Q: The target is a DUF538 domain-containing protein from Magnoliopsida, and the binder is a nanobody.

Target sequence: MSLNTILTWSLVFFLFLTVSDQKPTAYDAVKSYNLPPGILPKGVVDYELNPKTGDFKVYFNGTCDFSIQSYQLKYKSTISGVISAGQVKNLKGVSVKVLFFWVNIVEVSLDGGDLDFSVGIASASFPAVDFEESPQCGCGFDCNGLLFSS

Starting nanobody: AVQLQASGGGFVQPGGSLRLSCAASGFTENVILSGWFRQAPGKEREFVSAILPNGSEVYYADSVKGRFTISRDNSKNTVYLQMNSLRAEDTATYYCARVYFDNGRGSPGAGLMIVWGQGTQVTVSS

The two are predicted to dock like this:
Amino acid sequence: MSLNTILTWSLVFFLFLTVSDQKPTAYDAVKSYNLPPGILPKGVVDYELNPKTGDFKVYFNGTCDFSIQSYQLKYKSTISGVISAGQVKNLKGVSVKVLFFWVNIVEVSLDGGDLDFSVGIASASFPAVDFEESPQCGCGFDCNGLLFSS
Amino acid sequence: AVQLQASGGGFVQPGGSLRLSCAASGFTENVILSGWFRQAPGKEREFVSAILPNGSEVYYADSVKGRFTISRDNSKNTVYLQMNSLRAEDTATYYCARVYFDNGRGSPGAGLMIVWGQGTQVTVSS
Repeated sequence: MSLNTILTWSLVFFLFLTVSDQKPTAYDAVKSYNLPPGILPKGVVDYELNPKTGDFKVYFNGTCDFSIQSYQLKYKSTISGVISAGQVKNLKGVSVKVLFFWVNIVEVSLDGGDLDFSVGIASASFPAVDFEESPQCGCGFDCNGLLFSS
Repeated sequence: AVQLQASGGGFVQPGGSLRLSCAASGFTENVILSGWFRQAPGKEREFVSAILPNGSEVYYADSVKGRFTISRDNSKNTVYLQMNSLRAEDTATYYCARVYFDNGRGSPGAGLMIVWGQGTQVTVSS
């Protein structure tokens, strides 16, 4: 009987224990609701989540502006809403620019591999796989030309 | 394909009134905002007024506040611009527009899309 086999199983078990002892990141929490973490930009400083109701608040160091394709987005320093499996409702603090105006995004939902962003009676759909990584404030997904594509 | 048809322009004396209509055909779902712009000869097209589809918010350029009223009739898929107390400087071609989301799938450079109607002439002269 090899002691190496016992040590390898102990290491795997220890890794599971260390994961279970830590507060999940906001991005881990989003993934646990079957949503891609890219619905939150990088730079979350803290969050609150009531797992019984899905009520959440997410805190950033300041306002986070960036573009995805030609859409200009703004995340306020505090955003809130109600999260459930594959859905965020009553979203506050996230908006898209329409002409001269900022219009609130009130719902995000996953539908058949698409991520739907709604401002109420109108919505835009994107492949959910585009949101597997979180965008950066300022440059979004296109930072320093690393994401240049045609 | 969505088509916008603007109508109701004409010749009017200063202080008069006109009502513009913008009827949509071909059904644009996902409309965020409907609005009016105007362009005088040799000038750039400028914003006049806009309305959200649910009617919750209306917007006006400072030059028309208190004189113009935007409204809509959802049953007719039509947006109106009531223009009162008209002035010579209101003379322009008036264009209606609708703003909607372009779906990100299969659309390079996806973003907000604007569909323009053909213009209707408003001439204010004594």

How does this design sit on the target?

A: The structures and binding changes described here are all computed predictions, not measurements. With each chain numbered sequentially, the binder's CDR3 sets Phe101 against target Tyr71, Val119 and Ala122 to Ala124, while binder Arg105 forms a salt bridge with target Asp114. Binder Leu33, Phe47, Tyr59 and Val99 cover a hydrophobic target stretch from Val98 to the target's own Phe101. This design is the first baseline.

Q: What does I32V do in CDR1?

A: Predicted binding is improved, and this becomes the baseline. The shorter valine still meets target Val98, and binder Asn103 gains contacts with target Ala124 and Ser125, perhaps because CDR3 settles differently.

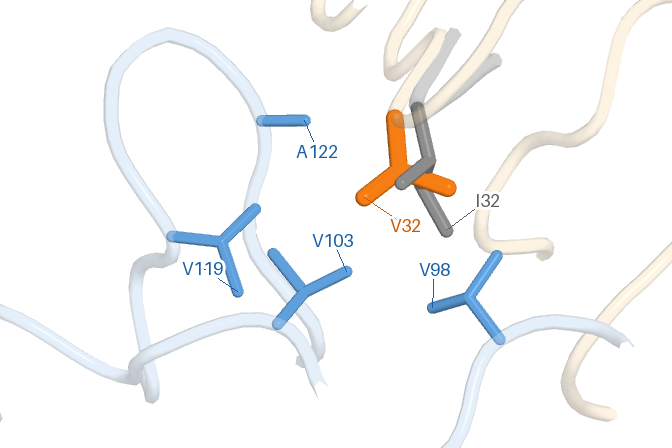
I32V is shown with target Val98, Val103, Val119 and Ala122, the old side chain gray, the new orange and the target blue. Only one of the repeated predictions is pictured each time, with dashes for its possible hydrogen bonds; only those that persist from model to model count as bonds in the text.

Q: And D102E+G111Q in CDR3?

A: The pair reduces predicted binding. Binder Gln111 keeps the backbone hydrogen bond to target Tyr71, but position 102 loses its faint contact there, and binder Asn103 stops resting against target Ala124 and Ser125.

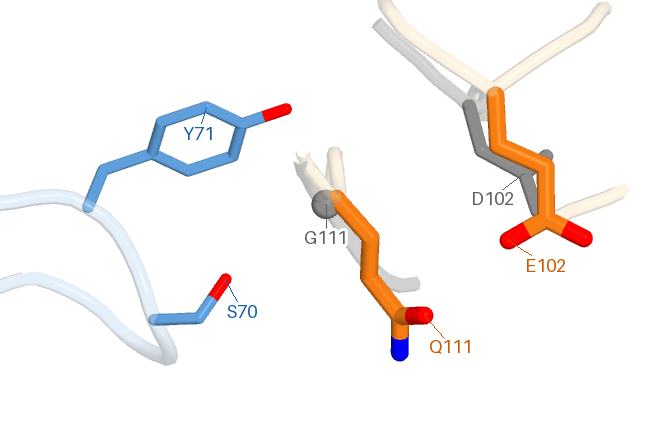
D102E+G111Q is shown with target Ser70 and Tyr71.

Q: What about L33N+N103Q+R105K?

A: Predicted binding is greatly reduced, and no reliable pose emerges. The swaps alter residues that supplied hydrophobic contact, hydrogen bonds and the salt bridge, so no single cause stands out.

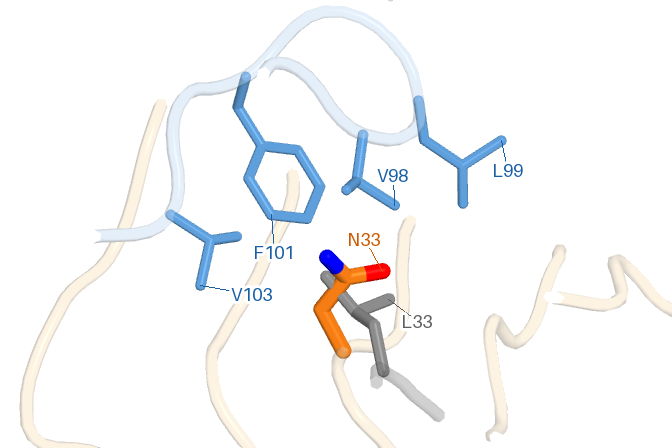
L33N appears with target Val98, Leu99, Phe101 and Val103.

Q: How does L33V+Y59I+L112F fare?

A: Predicted binding is reduced. Binder Val33 adds target Leu99, and binder Phe112 adds target Val96 and Lys97, yet binder Asn103 loses its packing. Touching more residues need not mean fitting better.

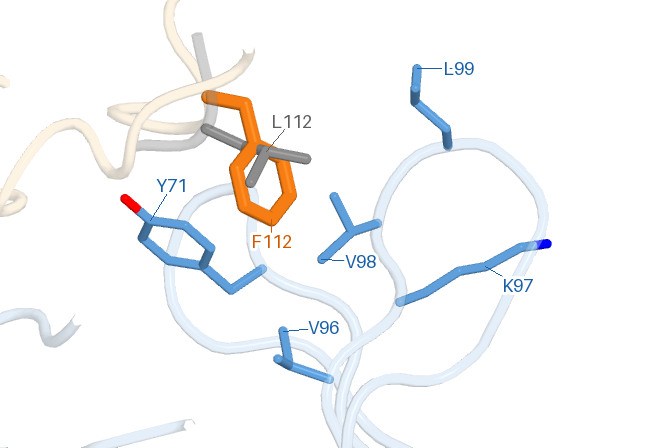
L112F is drawn with target Tyr71 and Val96 to Leu99.

Q: And L33Y+Y59I?

A: This step sharply reduces predicted binding. Binder Tyr33 extends to target Leu99 and Phe100, while binder Ile59 still meets target Phe101. These contacts do not explain the drop.

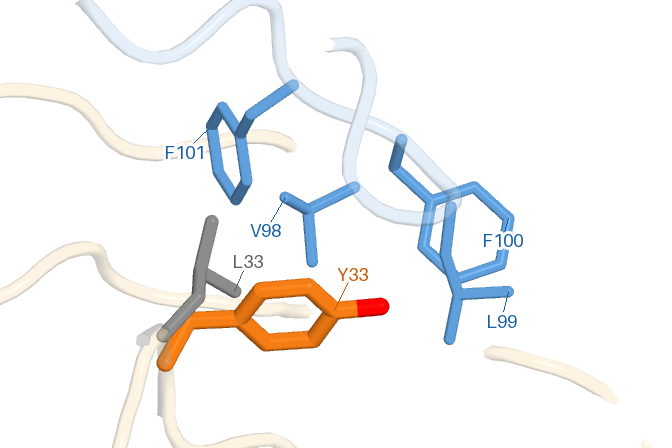
L33Y appears with target Val98 to Phe101.

Q: What happens with F101V+N103Y?

A: Predicted binding is greatly reduced, leaving no trustworthy pose. Valine may be too small for the binder ring's site by target Tyr71, and tyrosine may not reproduce asparagine's bonds to the target backbone at Ser123 and Ser125.

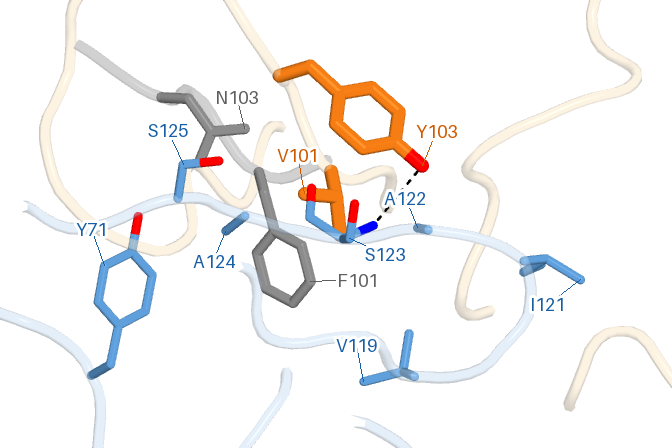
F101V+N103Y is shown with target Tyr71, Val119 and Ile121 to Ser125.

Q: What about P53L+G104A, in CDR2 and CDR3?

A: Together they improve predicted binding and join the baseline. Binder Leu53 only grazes target Ile121, where proline rested, and binder Ala104 brushes target Ser125. The benefit may be indirect: binder Leu33 reaches target Leu99, and binder Asn103 shifts its side-chain hydrogen bonding from target Ser125 to Gln69 and Tyr71.

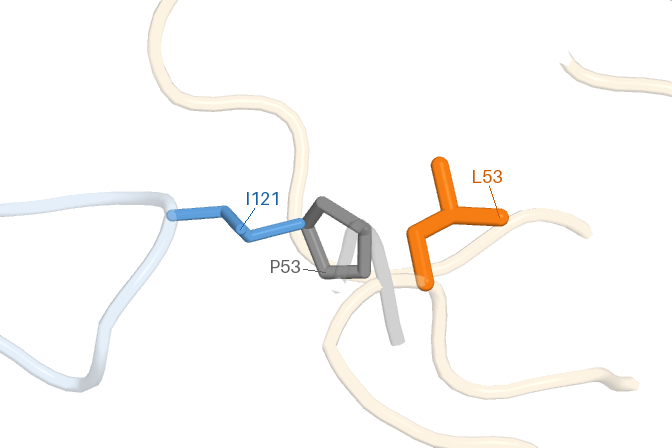
P53L is drawn with target Ile121.

Q: And Y59M+N103T?

A: Predicted binding is essentially unchanged, so the baseline stays. Methionine covers target Phe100 and Phe101 as tyrosine did. Threonine gives up asparagine's hydrogen bonds, possibly offset by gains such as binder Phe101 reaching target Val96.

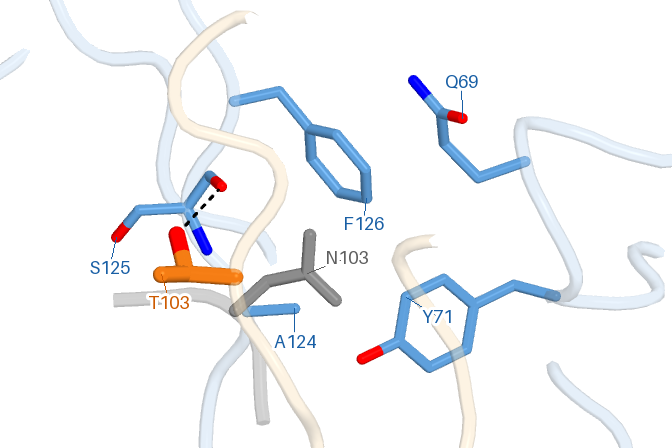
N103T appears with target Gln69, Tyr71 and Ala124 to Phe126.

Q: What does E57N+F101L do?

A: It leaves predicted binding about the same. Binder position 57 lets go of target Phe101. Binder Leu101 covers less than the ring did but retains target Tyr71, Ala122 and Ser123, and new backbone bonds to target Gln69 and Ser70 may compensate.

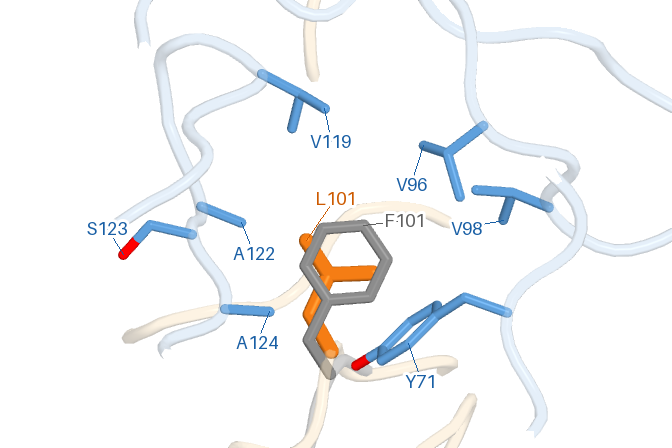
F101L is shown with target residues including Tyr71, Val98, Val119 and Ala122.

Q: How about N30R+F101M+R105H?

A: Here predicted binding is reduced. Methionine keeps most of the ring's contacts, but binder Arg30 loses the bond to target Ser123's backbone. Histidine, shorter than arginine and mostly neutral, loses the baseline's salt bridges to target Asp111 and Asp114. Either loss could matter.

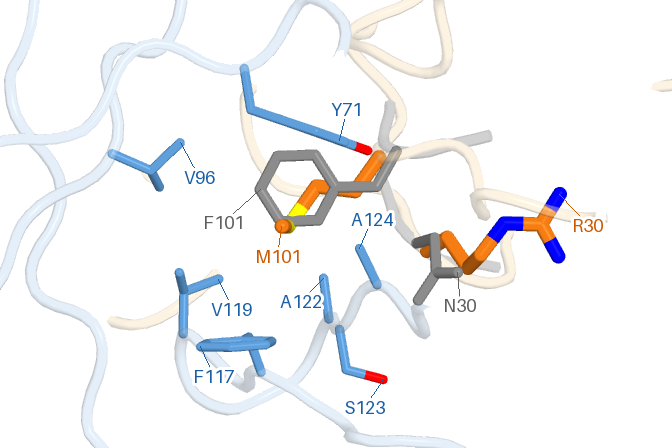
N30R+F101M appears with target residues including Tyr71, Ala122 and Ser123.

Q: And L52W alone, in CDR2?

A: That swap reduces predicted binding. Tryptophan keeps target Phe101 and Val103 and adds Val98, but binder Asn103 parts from target Gln69 and Tyr71. The bulkier ring may nudge the binder out of position.

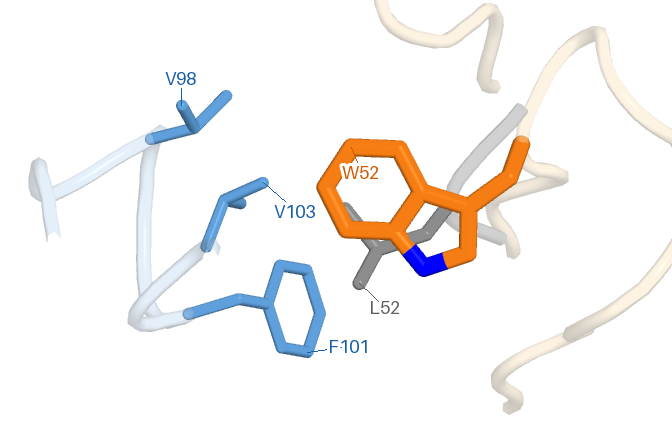
L52W is drawn with target Val98, Phe101 and Val103.

Q: What comes of Y59N+G109P?

A: Predicted binding holds about level. Binder Asn59 keeps target Phe101 but loses Phe100, while binder Pro109 settles against target Tyr71 and Phe126. Binder Asn103 again loses its side-chain bonds, so gains and losses may cancel.

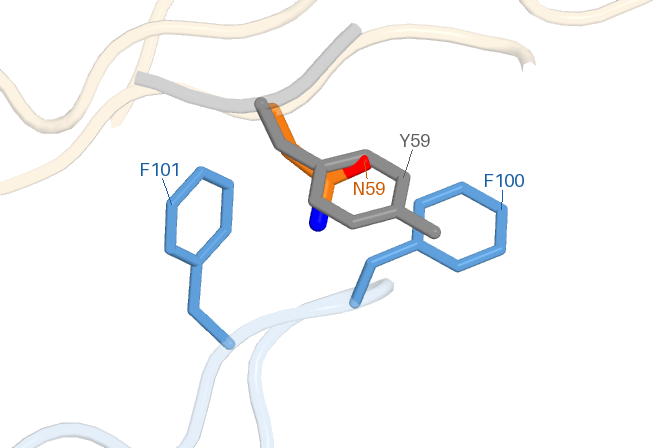
Y59N appears with target Phe100 and Phe101.

Q: And N54W+E57K+L112M?

A: This step leaves predicted binding practically unchanged. Tryptophan spreads across target Val119 to Ile121, lysine drops the contact with target Phe101, and methionine lies against target Tyr71 and Val98 much as leucine did.

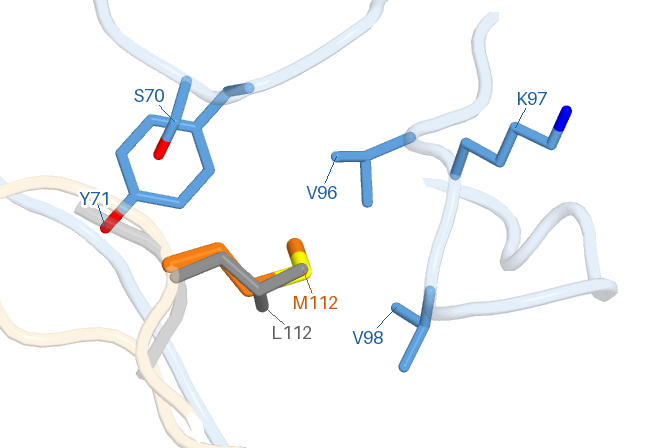
L112M is shown with target Ser70, Tyr71 and Val96 to Val98.

Q: What about N54P+D102E+L112N?

A: Predicted binding is improved, and all three swaps enter the baseline. Binder position 54 moves from target Ile121 to Val103 and Val119, which suit proline's nonpolar ring. Binder Glu102 bonds through its backbone to target Tyr71. Binder Asn112 trades hydrophobic contact for a hydrogen bond to target Lys97's backbone, and binder Asn103 returns to target Ser125. No swap can be credited alone.

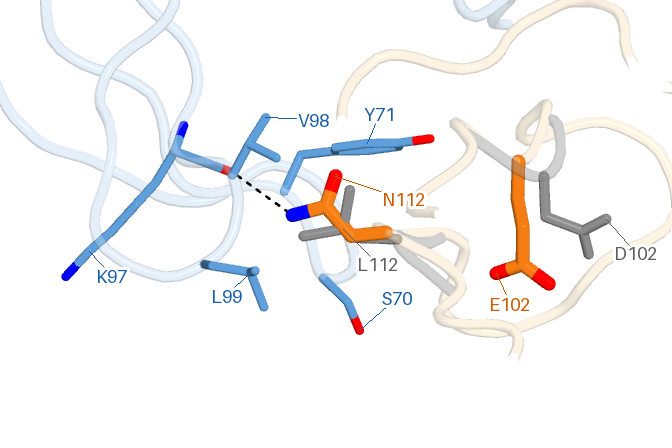
D102E+L112N appears with target Ser70, Tyr71 and Lys97 to Leu99.

Q: How does P54V+G55N+N103S compare?

A: Predicted binding is about unchanged, so the baseline stays. Serine, also small and polar, preserves the bond to target Ser125's backbone. Binder Val54 shifts to target Ile121, and binder position 55 still makes no lasting contact.

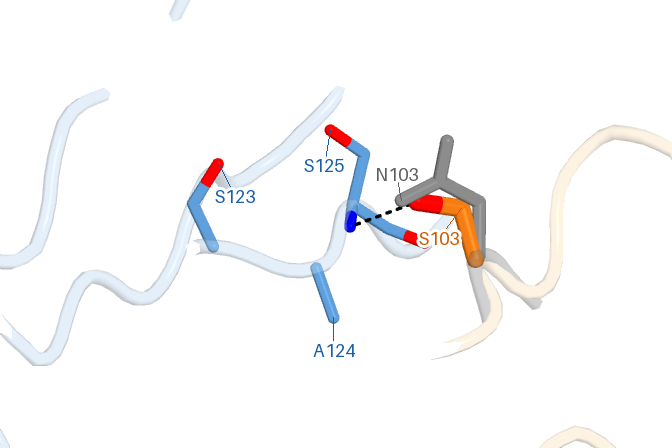
N103S is drawn with target Ser123 to Ser125.

Q: And Y59W+A104V+P108G?

A: They reduce predicted binding substantially. Tryptophan still meets target Phe101, but valine loses alanine's backbone bond to target Ser125 and its contact with target Phe126. Binder Gly108 bonds to that serine instead, suggesting that CDR3 rearranges.

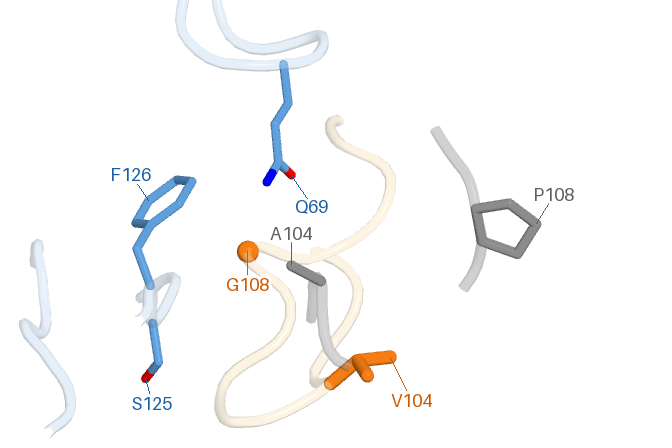
A104V+P108G is shown with target Gln69, Ser125 and Phe126, the old binder laid onto the new pose.

Q: What does N103T+P108Q+A110F do?

A: Predicted binding is greatly reduced. Binder Phe110 gains contact with target Gln69, Tyr71 and Phe126, but binder positions 103 and 104 lose their bonds to target Ser125. The new ring or the loss of proline may reshape the loop.

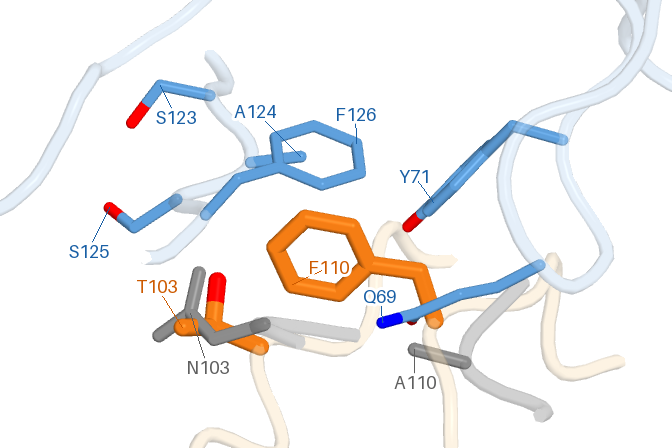
N103T+A110F appears with target Gln69, Tyr71 and Ser123 to Phe126.

Q: Which design is best overall?

A: It carries I32V+P53L+N54P+D102E+G104A+L112N. Its predicted binding is greatly improved over the start, and its interface is modelled with confidence.

Its sequence: AVQLQASGGGFVQPGGSLRLSCAASGFTENVVLSGWFRQAPGKEREFVSAILLPGSEVYYADSVKGRFTISRDNSKNTVYLQMNSLRAEDTATYYCARVYFENARGSPGAGNMIVWGQGTQVTVSS

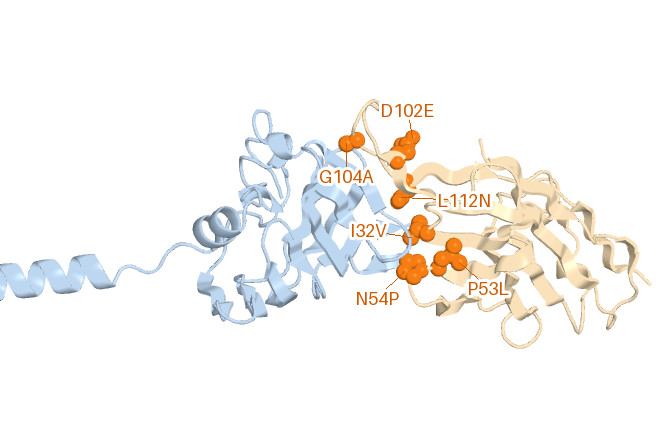
The whole final complex shows the target in pale blue and the binder in pale orange, with changed side chains as orange spheres.

Q: What does this target want from a binder?

A: The predictions favor hydrophobic cover for target Val98 to Val103, supplied by binder Val32, Leu33, Phe37, Phe47, Leu52, Pro54 and Val99. They also favor a sizeable hydrophobic side chain at binder position 101, against target Tyr71 and Ala122: phenylalanine, though leucine appears tolerated.

Around that core, they favor hydrogen bonds to the target's backbone, from asparagine at binder positions 30 and 112 and asparagine or serine at 103. Binder Arg105 pairs with target Asp114, while small residues at binder positions 104 and 109 to 111 offer their backbones to target Ser125 and Gln69 to Tyr71.

They disfavor tryptophan at binder position 52. Less certainly, since these swaps come in groups, they disfavor replacing binder Leu33, Arg105 or Pro108, and placing valine at 101 or 104 or phenylalanine at 110. Added bulk tends to fare poorly when CDR3 loses its hold on the target.